The target was a DUF1952 domain-containing protein from Anaerolineae.

Target sequence: MMSKTHREILLTGLPRWLVEDYLASLGATLQHGEWVHPKGWRAQVEPAPDYQIGSLRVGQVRLRLHGSPQAVQAAWKALEPKLLRAGG

Starting minibinder: DFLRLYRRFFLRLSEEERRRYRRLFEEMARRYREAARNGGETFDINDFWDENREDISDAFYRAFQEALRAA

Predicted starting complex, target first:
Amino acid sequence: MMSKTHREILLTGLPRWLVEDYLASLGATLQHGEWVHPKGWRAQVEPAPDYQIGSLRVGQVRLRLHGSPQAVQAAWKALEPKLLRAGG
Amino acid sequence: DFLRLYRRFFLRLSEEERRRYRRLFEEMARRYREAARNGGETFDINDFWDENREDISDAFYRAFQEALRAA
Repeated sequence: MMSKTHREILLTGLPRWLVEDYLASLGATLQHGEWVHPKGWRAQVEPAPDYQIGSLRVGQVRLRLHGSPQAVQAAWKALEPKLLRAGG
Repeated sequence: DFLRLYRRFFLRLSEEERRRYRRLFEEMARRYREAARNGGETFDINDFWDENREDISDAFYRAFQEALRAA
């Protein structure tokens, strides 16, 4: 029985293609609708309902990571500075 | 509140980026005002990103995302 975990995050204000470009920059490739990375993590990028501020609609993307806890943590650490301002 | 978001977003950019993207900021404001004036309409910022994809830096998108979190 494999030990697996997942993390997901809702990304507001980034276009889907940019999120996908970041995954590709880390070495993941798109296979059958899922991003697969050689270190063993996988990612799914899906649209989510828009966020709205008055008359402004802001697109949202749901990013799901899954794999071993170590692989998912490595993916998260690599993606955080690109997708989130992790300045703290 | 769009105005707070707009100001925060602009202020997170460097002075060079503010000059580079001034036209985009003016157009965003114009499109928002048009949508707000017409009631029931919305300005879809993802369409705006797609239209300007080749001009917009990664730092620009992240500044927007961070301005959203503060709003």

All structures and binding effects below were predicted by computer, not measured.

## Mutant 1

F2Y, F64M, Q65E and R69E came first. In the binder, Phe2 had rested on target Leu56, Phe64 on Gly13 and Val58, and Gln65 on Leu14 while hydrogen-bonding to the Leu83 backbone; Arg69 grazed Arg85. The modelled interface deteriorated sharply, leaving the starting design as the incumbent. No reliable pose emerged, but glutamate cannot donate glutamine's hydrogen bond, which may have contributed.

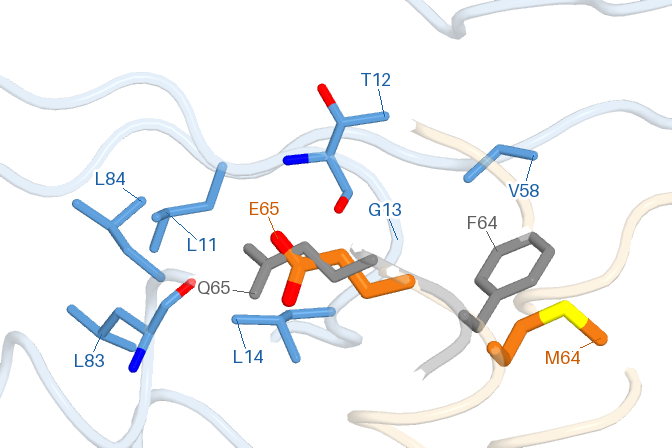
Q65E and F64M near target Leu14, Val58 and Leu83, with old side chains gray, new ones orange and target residues blue. These views use one predicted model apiece and draw its polar contacts as dashes; the discussion ignores those that don't recur across predictions.

## Mutant 2

D44W, N46Q, R53M and R69Y replaced, respectively, a like charge near target Asp50, a hydrogen bond to the Gly59 backbone, packing against Trp17 and a glancing Arg85 contact. The modelled interface deteriorated. Trp44 lay against target Asp50 and Arg57, Met53 kept Trp17, and Tyr69 bonded to the Thr12 backbone. Gln46 only brushed Leu14, so the lost Gly59 bond perhaps outweighed those gains.

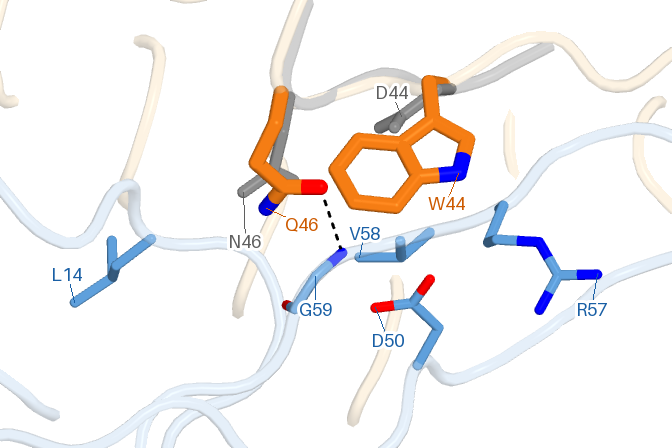
N46Q and D44W beside target Asp50, Arg57 and Gly59.

## Mutant 3

F2D, Y32M, I45S and Y61H altered three residues around target Leu56 and the tyrosine covering Pro15, Trp17 and Leu18. A large deterioration of the modelled interface followed, without a dependable pose. Placing polar groups on two greasy patches was probably costly.

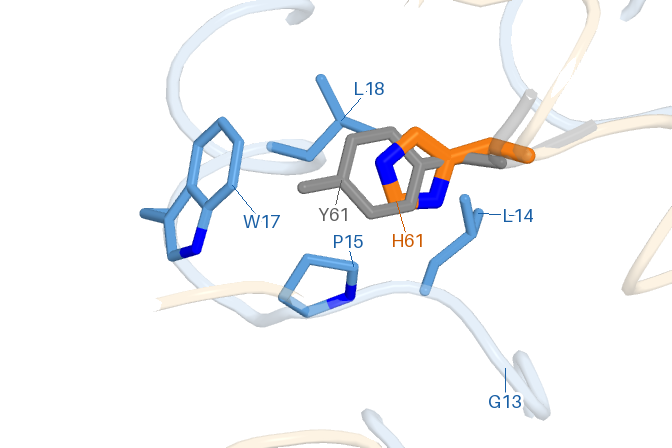
Y61H with target Pro15, Trp17 and Leu18.

## Mutant 4

Next came L5S, A35V, I45V and Q65M. Leu5 and Ala35 had only skimmed the target, whereas Ile45 contacted its Leu56 and Val58, and Gln65 its Leu14 and Leu83. The modelled interface deteriorated, and the new contacts were uncertain. Valine's shorter reach or the missing glutamine amide could have mattered.

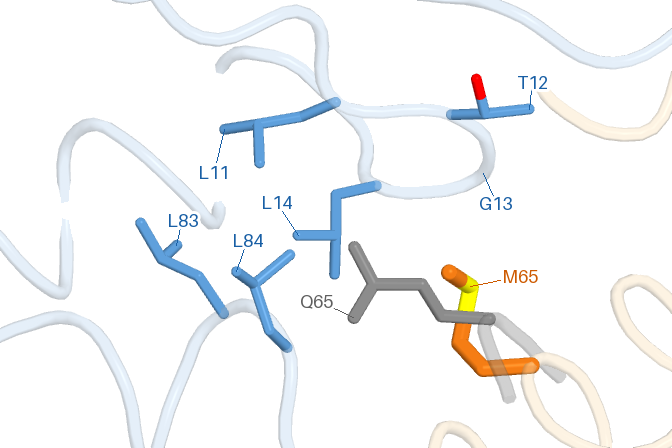
Q65M alongside target Leu14 and Leu83.

## Mutant 5

Y32F, F43A, D50E and R53H changed two aromatics against target Leu56 and two partners of target Trp17. Together they made the modelled interface deteriorate badly. The binder could not be placed reliably; removing the Phe43 ring and Tyr32's hydrogen bond to target Ser55 were plausible causes.

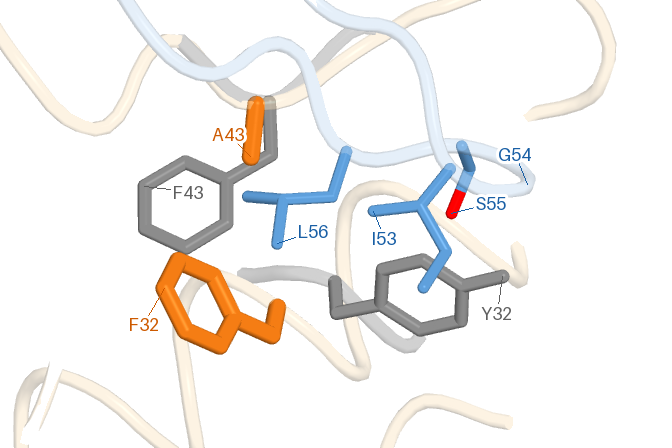
F43A and Y32F around target Ser55 and Leu56.

## Mutant 6

Y32A and Y61R exchanged two tyrosines, one on target Ser55 and Leu56, the other on Pro15, Trp17 and Leu18. The modelled interface deteriorated severely, with no trustworthy pose. Alanine presumably left a gap, while arginine brought charge to a nonpolar surface.

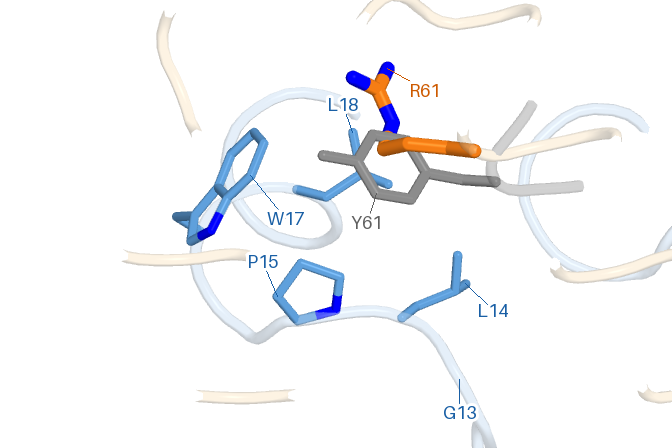
Y61R facing target Pro15, Trp17 and Leu18.

## Mutant 7

E41D accompanied L68H. Glu41 had hardly reached target Ser55, but Leu68 nestled against Thr12, Tyr51 and Val58. The modelled interface deteriorated steeply. Although the pose was unresolved, polar histidine in leucine's place seemed the likelier culprit.

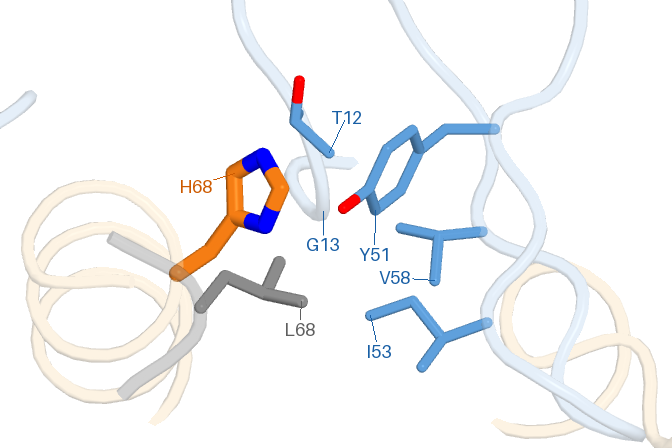
L68H among target Thr12, Tyr51 and Val58.

## Mutant 8

Y32L and Q65E replaced side chains hydrogen-bonded to the target backbone at Ser55 and Leu83. This pair caused a major deterioration in the modelled interface. No firm geometry resulted, though neither replacement normally donates a side-chain hydrogen bond, suggesting both links were lost.

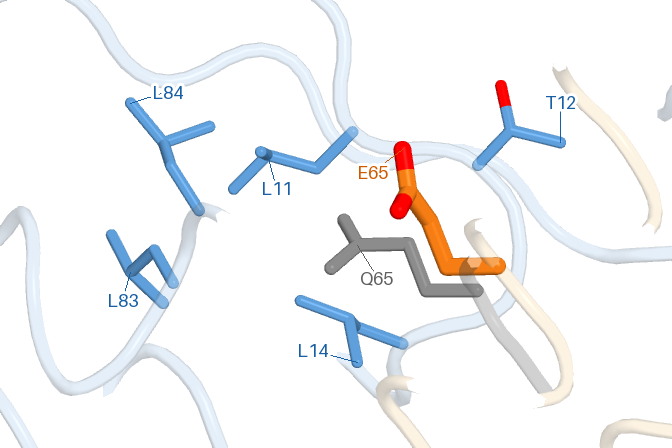
Q65E next to target Leu14 and Leu83.

## Mutant 9

F43T, D50E, E66A and L68V affected packing against target Leu56, a hydrogen bond to Trp17, a salt bridge to Arg85 and packing around Val58. The modelled interface deteriorated greatly, and placement became unreliable. Smaller side chains at 43 and 68 may have left the target poorly covered.

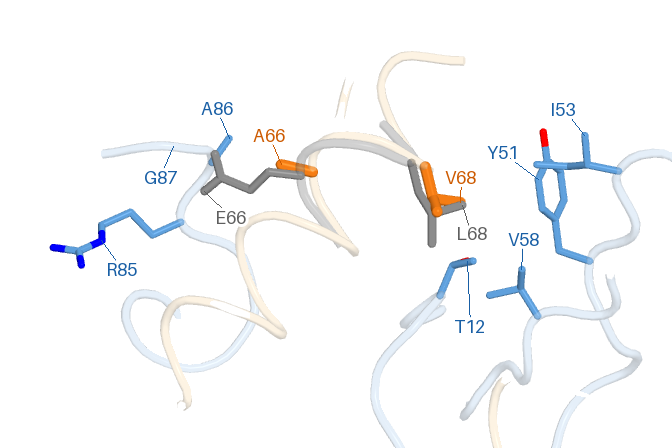
L68V and E66A with target Thr12, Val58 and Arg85.

## Mutant 10

This mutant combined A35E, D44N, W49R and R53Q. Ala35 had grazed target Ser55, Asp44 neighboured target Asp50, Trp49 engaged Gly13 and Pro15, and Arg53 leaned on Trp17. Deterioration of the modelled interface was severe. Without a credible pose, losing tryptophan's broad ring remained only a candidate explanation.

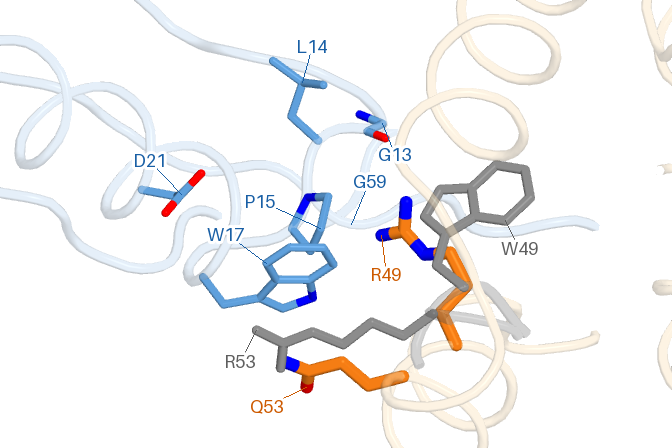
W49R and R53Q near target Gly13, Pro15 and Trp17.

## Mutant 11

Y32W, I45S, D50E and Y61F changed two residues touching target Leu56 and two touching Trp17. The modelled interface deteriorated, its geometry uncertain. The drop was milder than for mutant 3, which also carried I45S, possibly because large hydrophobic rings remained at 32 and 61.

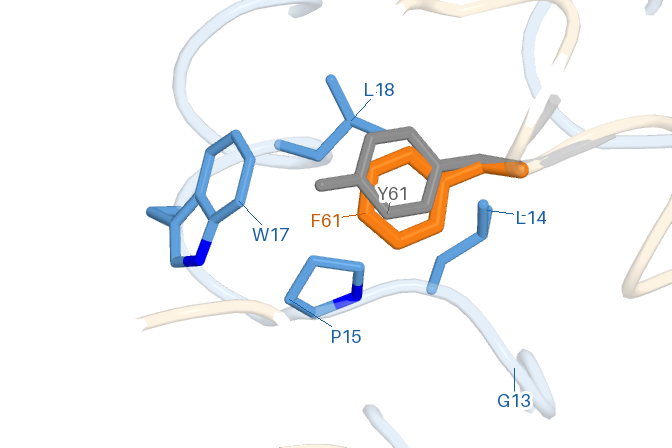
Y61F beside target Pro15, Trp17 and Leu18.

## Mutant 12

E41D, N46D, Y61R and E66A involved a faint contact with target Ser55, the Gly59 hydrogen bond, the Trp17 patch and the Arg85 salt bridge. Here the modelled interface deteriorated heavily, yielding no convincing pose. As in mutant 6, Arg61 was suspect but not isolated.

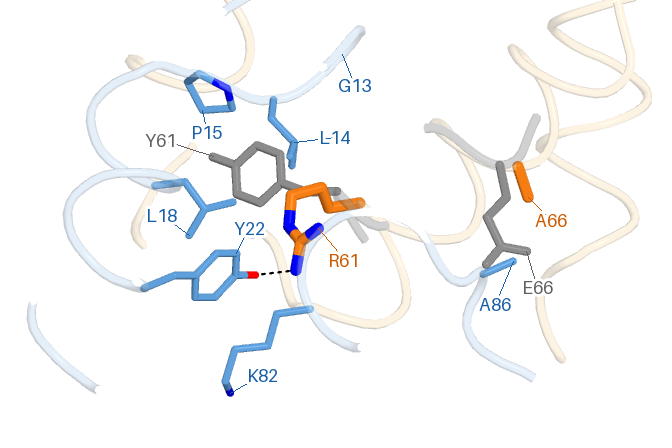
Y61R and E66A with target Pro15, Leu18 and Ala86.

## Mutant 13

A36L was paired with R62I. Ala36 had brushed target Ser55, and Arg62 hydrogen-bonded to the Lys82 backbone. The modelled interface deteriorated. New contacts were unclear, but isoleucine's side chain could not have kept that bond, and leucine may have crowded Ser55.

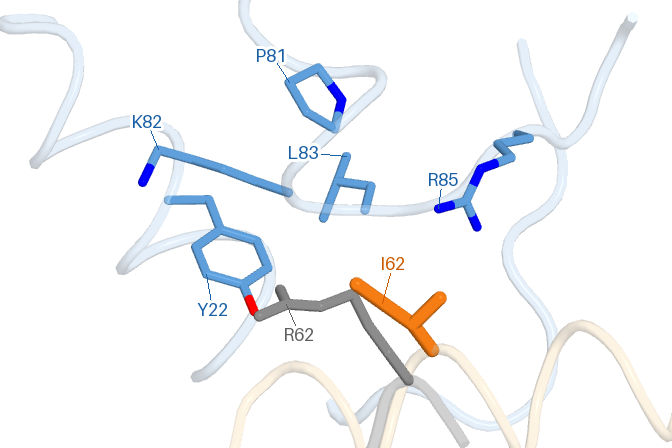
R62I near target Tyr22, Lys82 and Leu83.

## Mutant 14

I45V and L68Y shrank one neighbour of target Val58 and enlarged another. The result was a sharply deteriorated modelled interface with no settled pose. That suggested side-chain shape mattered here as well as hydrophobicity.

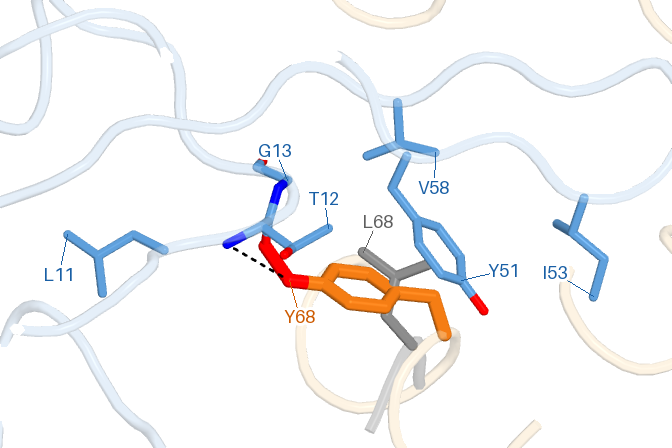
L68Y beside target Thr12, Tyr51 and Val58.

## Mutant 15

D44R and R62H replaced the acid near target Asp50 and the arginine bonded to the Lys82 backbone. The modelled interface improved, making this the incumbent.

Arg44 formed a salt bridge with target Asp50, despite also lying against positive Arg57. His62 touched target Leu14, Tyr22 and Arg85 and hydrogen-bonded to Tyr22. Charge pairing, the added packing or both apparently outweighed the losses: Tyr32's bond to target Ser55, and Trp49's contacts with Gly13 and Pro15.

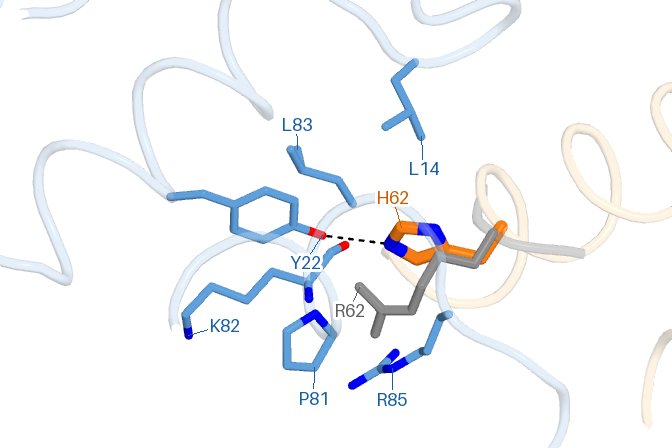
R62H among target Leu14, Tyr22, Lys82 and Arg85.

## Mutant 16

R44K, I45V, R53K and F64M were made on the new incumbent, at residues contacting target Asp50, Leu56, Trp17 and Val58, respectively. The modelled interface deteriorated drastically. Both lysines preserved their predecessors' contacts, but Val45 lost Leu56 and Met64 merely grazed Gly13. Binder Thr42 also lost a hydrogen bond to Arg57, though Leu68 gained contact with Val58. Thinner hydrophobic packing was the likeliest cause.

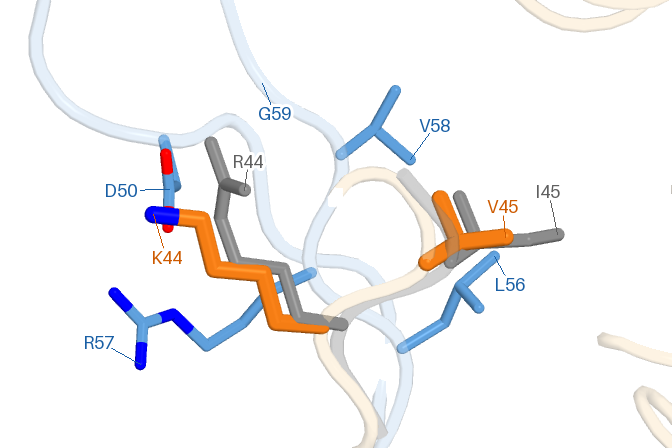
R44K and I45V along target Asp50, Leu56, Arg57 and Val58.

## Mutant 17

D1S, Y61L, E66R and A71Q came together. Asp1 had skimmed target Ile53, Tyr61 covered Pro15, Trp17 and Leu18, Glu66 rested on Arg85, and Ala71 had no steady partner. The modelled interface improved greatly, and all four mutations were kept.

Leu61 covered the same patch, Ser1 and Arg66 only brushed target Ile53 and Ala86, and Gln71 stayed unengaged. Binder Tyr32 and Trp49 regained their bonds to the target backbone, and Asn46 settled against Gly59. Compact leucine may have allowed better seating, but the contacts did not clearly explain so large a gain.

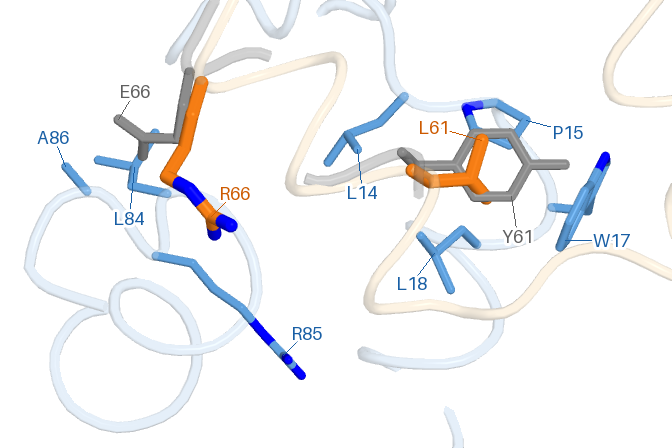
Y61L and E66R with target Pro15, Trp17, Leu18 and Arg85.

## Mutant 18

F2E and Q65A removed a ring on target Leu56 and an amide bonded to the Leu83 backbone. The modelled interface deteriorated, so the incumbent stayed. Glu2 contacted target Ile53 instead, and Ala65 retained Leu14 without the hydrogen bond. Tyr32's bond to Ser55 also disappeared; any of these losses could have contributed.

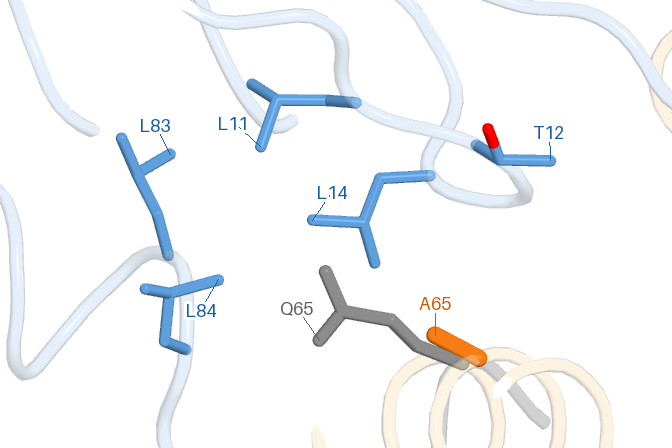
Q65A near target Leu14 and Leu83.

## What the target wants

Mutant 17 was best overall, carrying D1S, D44R, Y61L, R62H, E66R and A71Q. Its interface was confidently modelled and far improved over the start.

Final sequence: SFLRLYRRFFLRLSEEERRRYRRLFEEMARRYREAARNGGETFRINDFWDENREDISDAFLHAFQRALRAQ

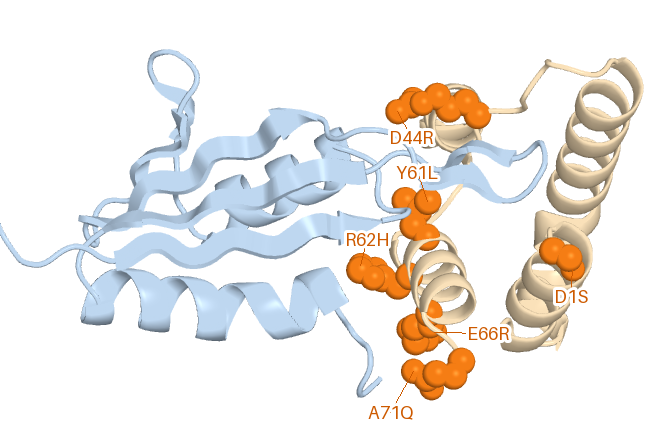
The final complex, with the target pale blue, the binder pale orange and changed side chains as orange spheres.

The predictions favored hydrophobic cover for target Leu56 and Val58, supplied by binder Phe2, Tyr32, Phe43, Ile45, Phe64 and Leu68, with positions 43 and 45 also pairing backbone to backbone with the target. They favored keeping binder Tyr32, Asn46, Trp49 and Gln65 as hydrogen-bond partners for the target backbone. Around target Trp17, the preferred design used nonpolar Leu61 alongside its own Asp50 and Arg53. It also set a positive residue at 44 opposite target Asp50, and a hydrogen-bonding ring at 62 beside target Tyr22.

The predictions disfavored mutants that shortened Ile45, replaced Phe64 or Leu68, put histidine or arginine at 61, or removed the donors at 32 and 65. Every mutant carried several mutations, so these single-position preferences remain inferences.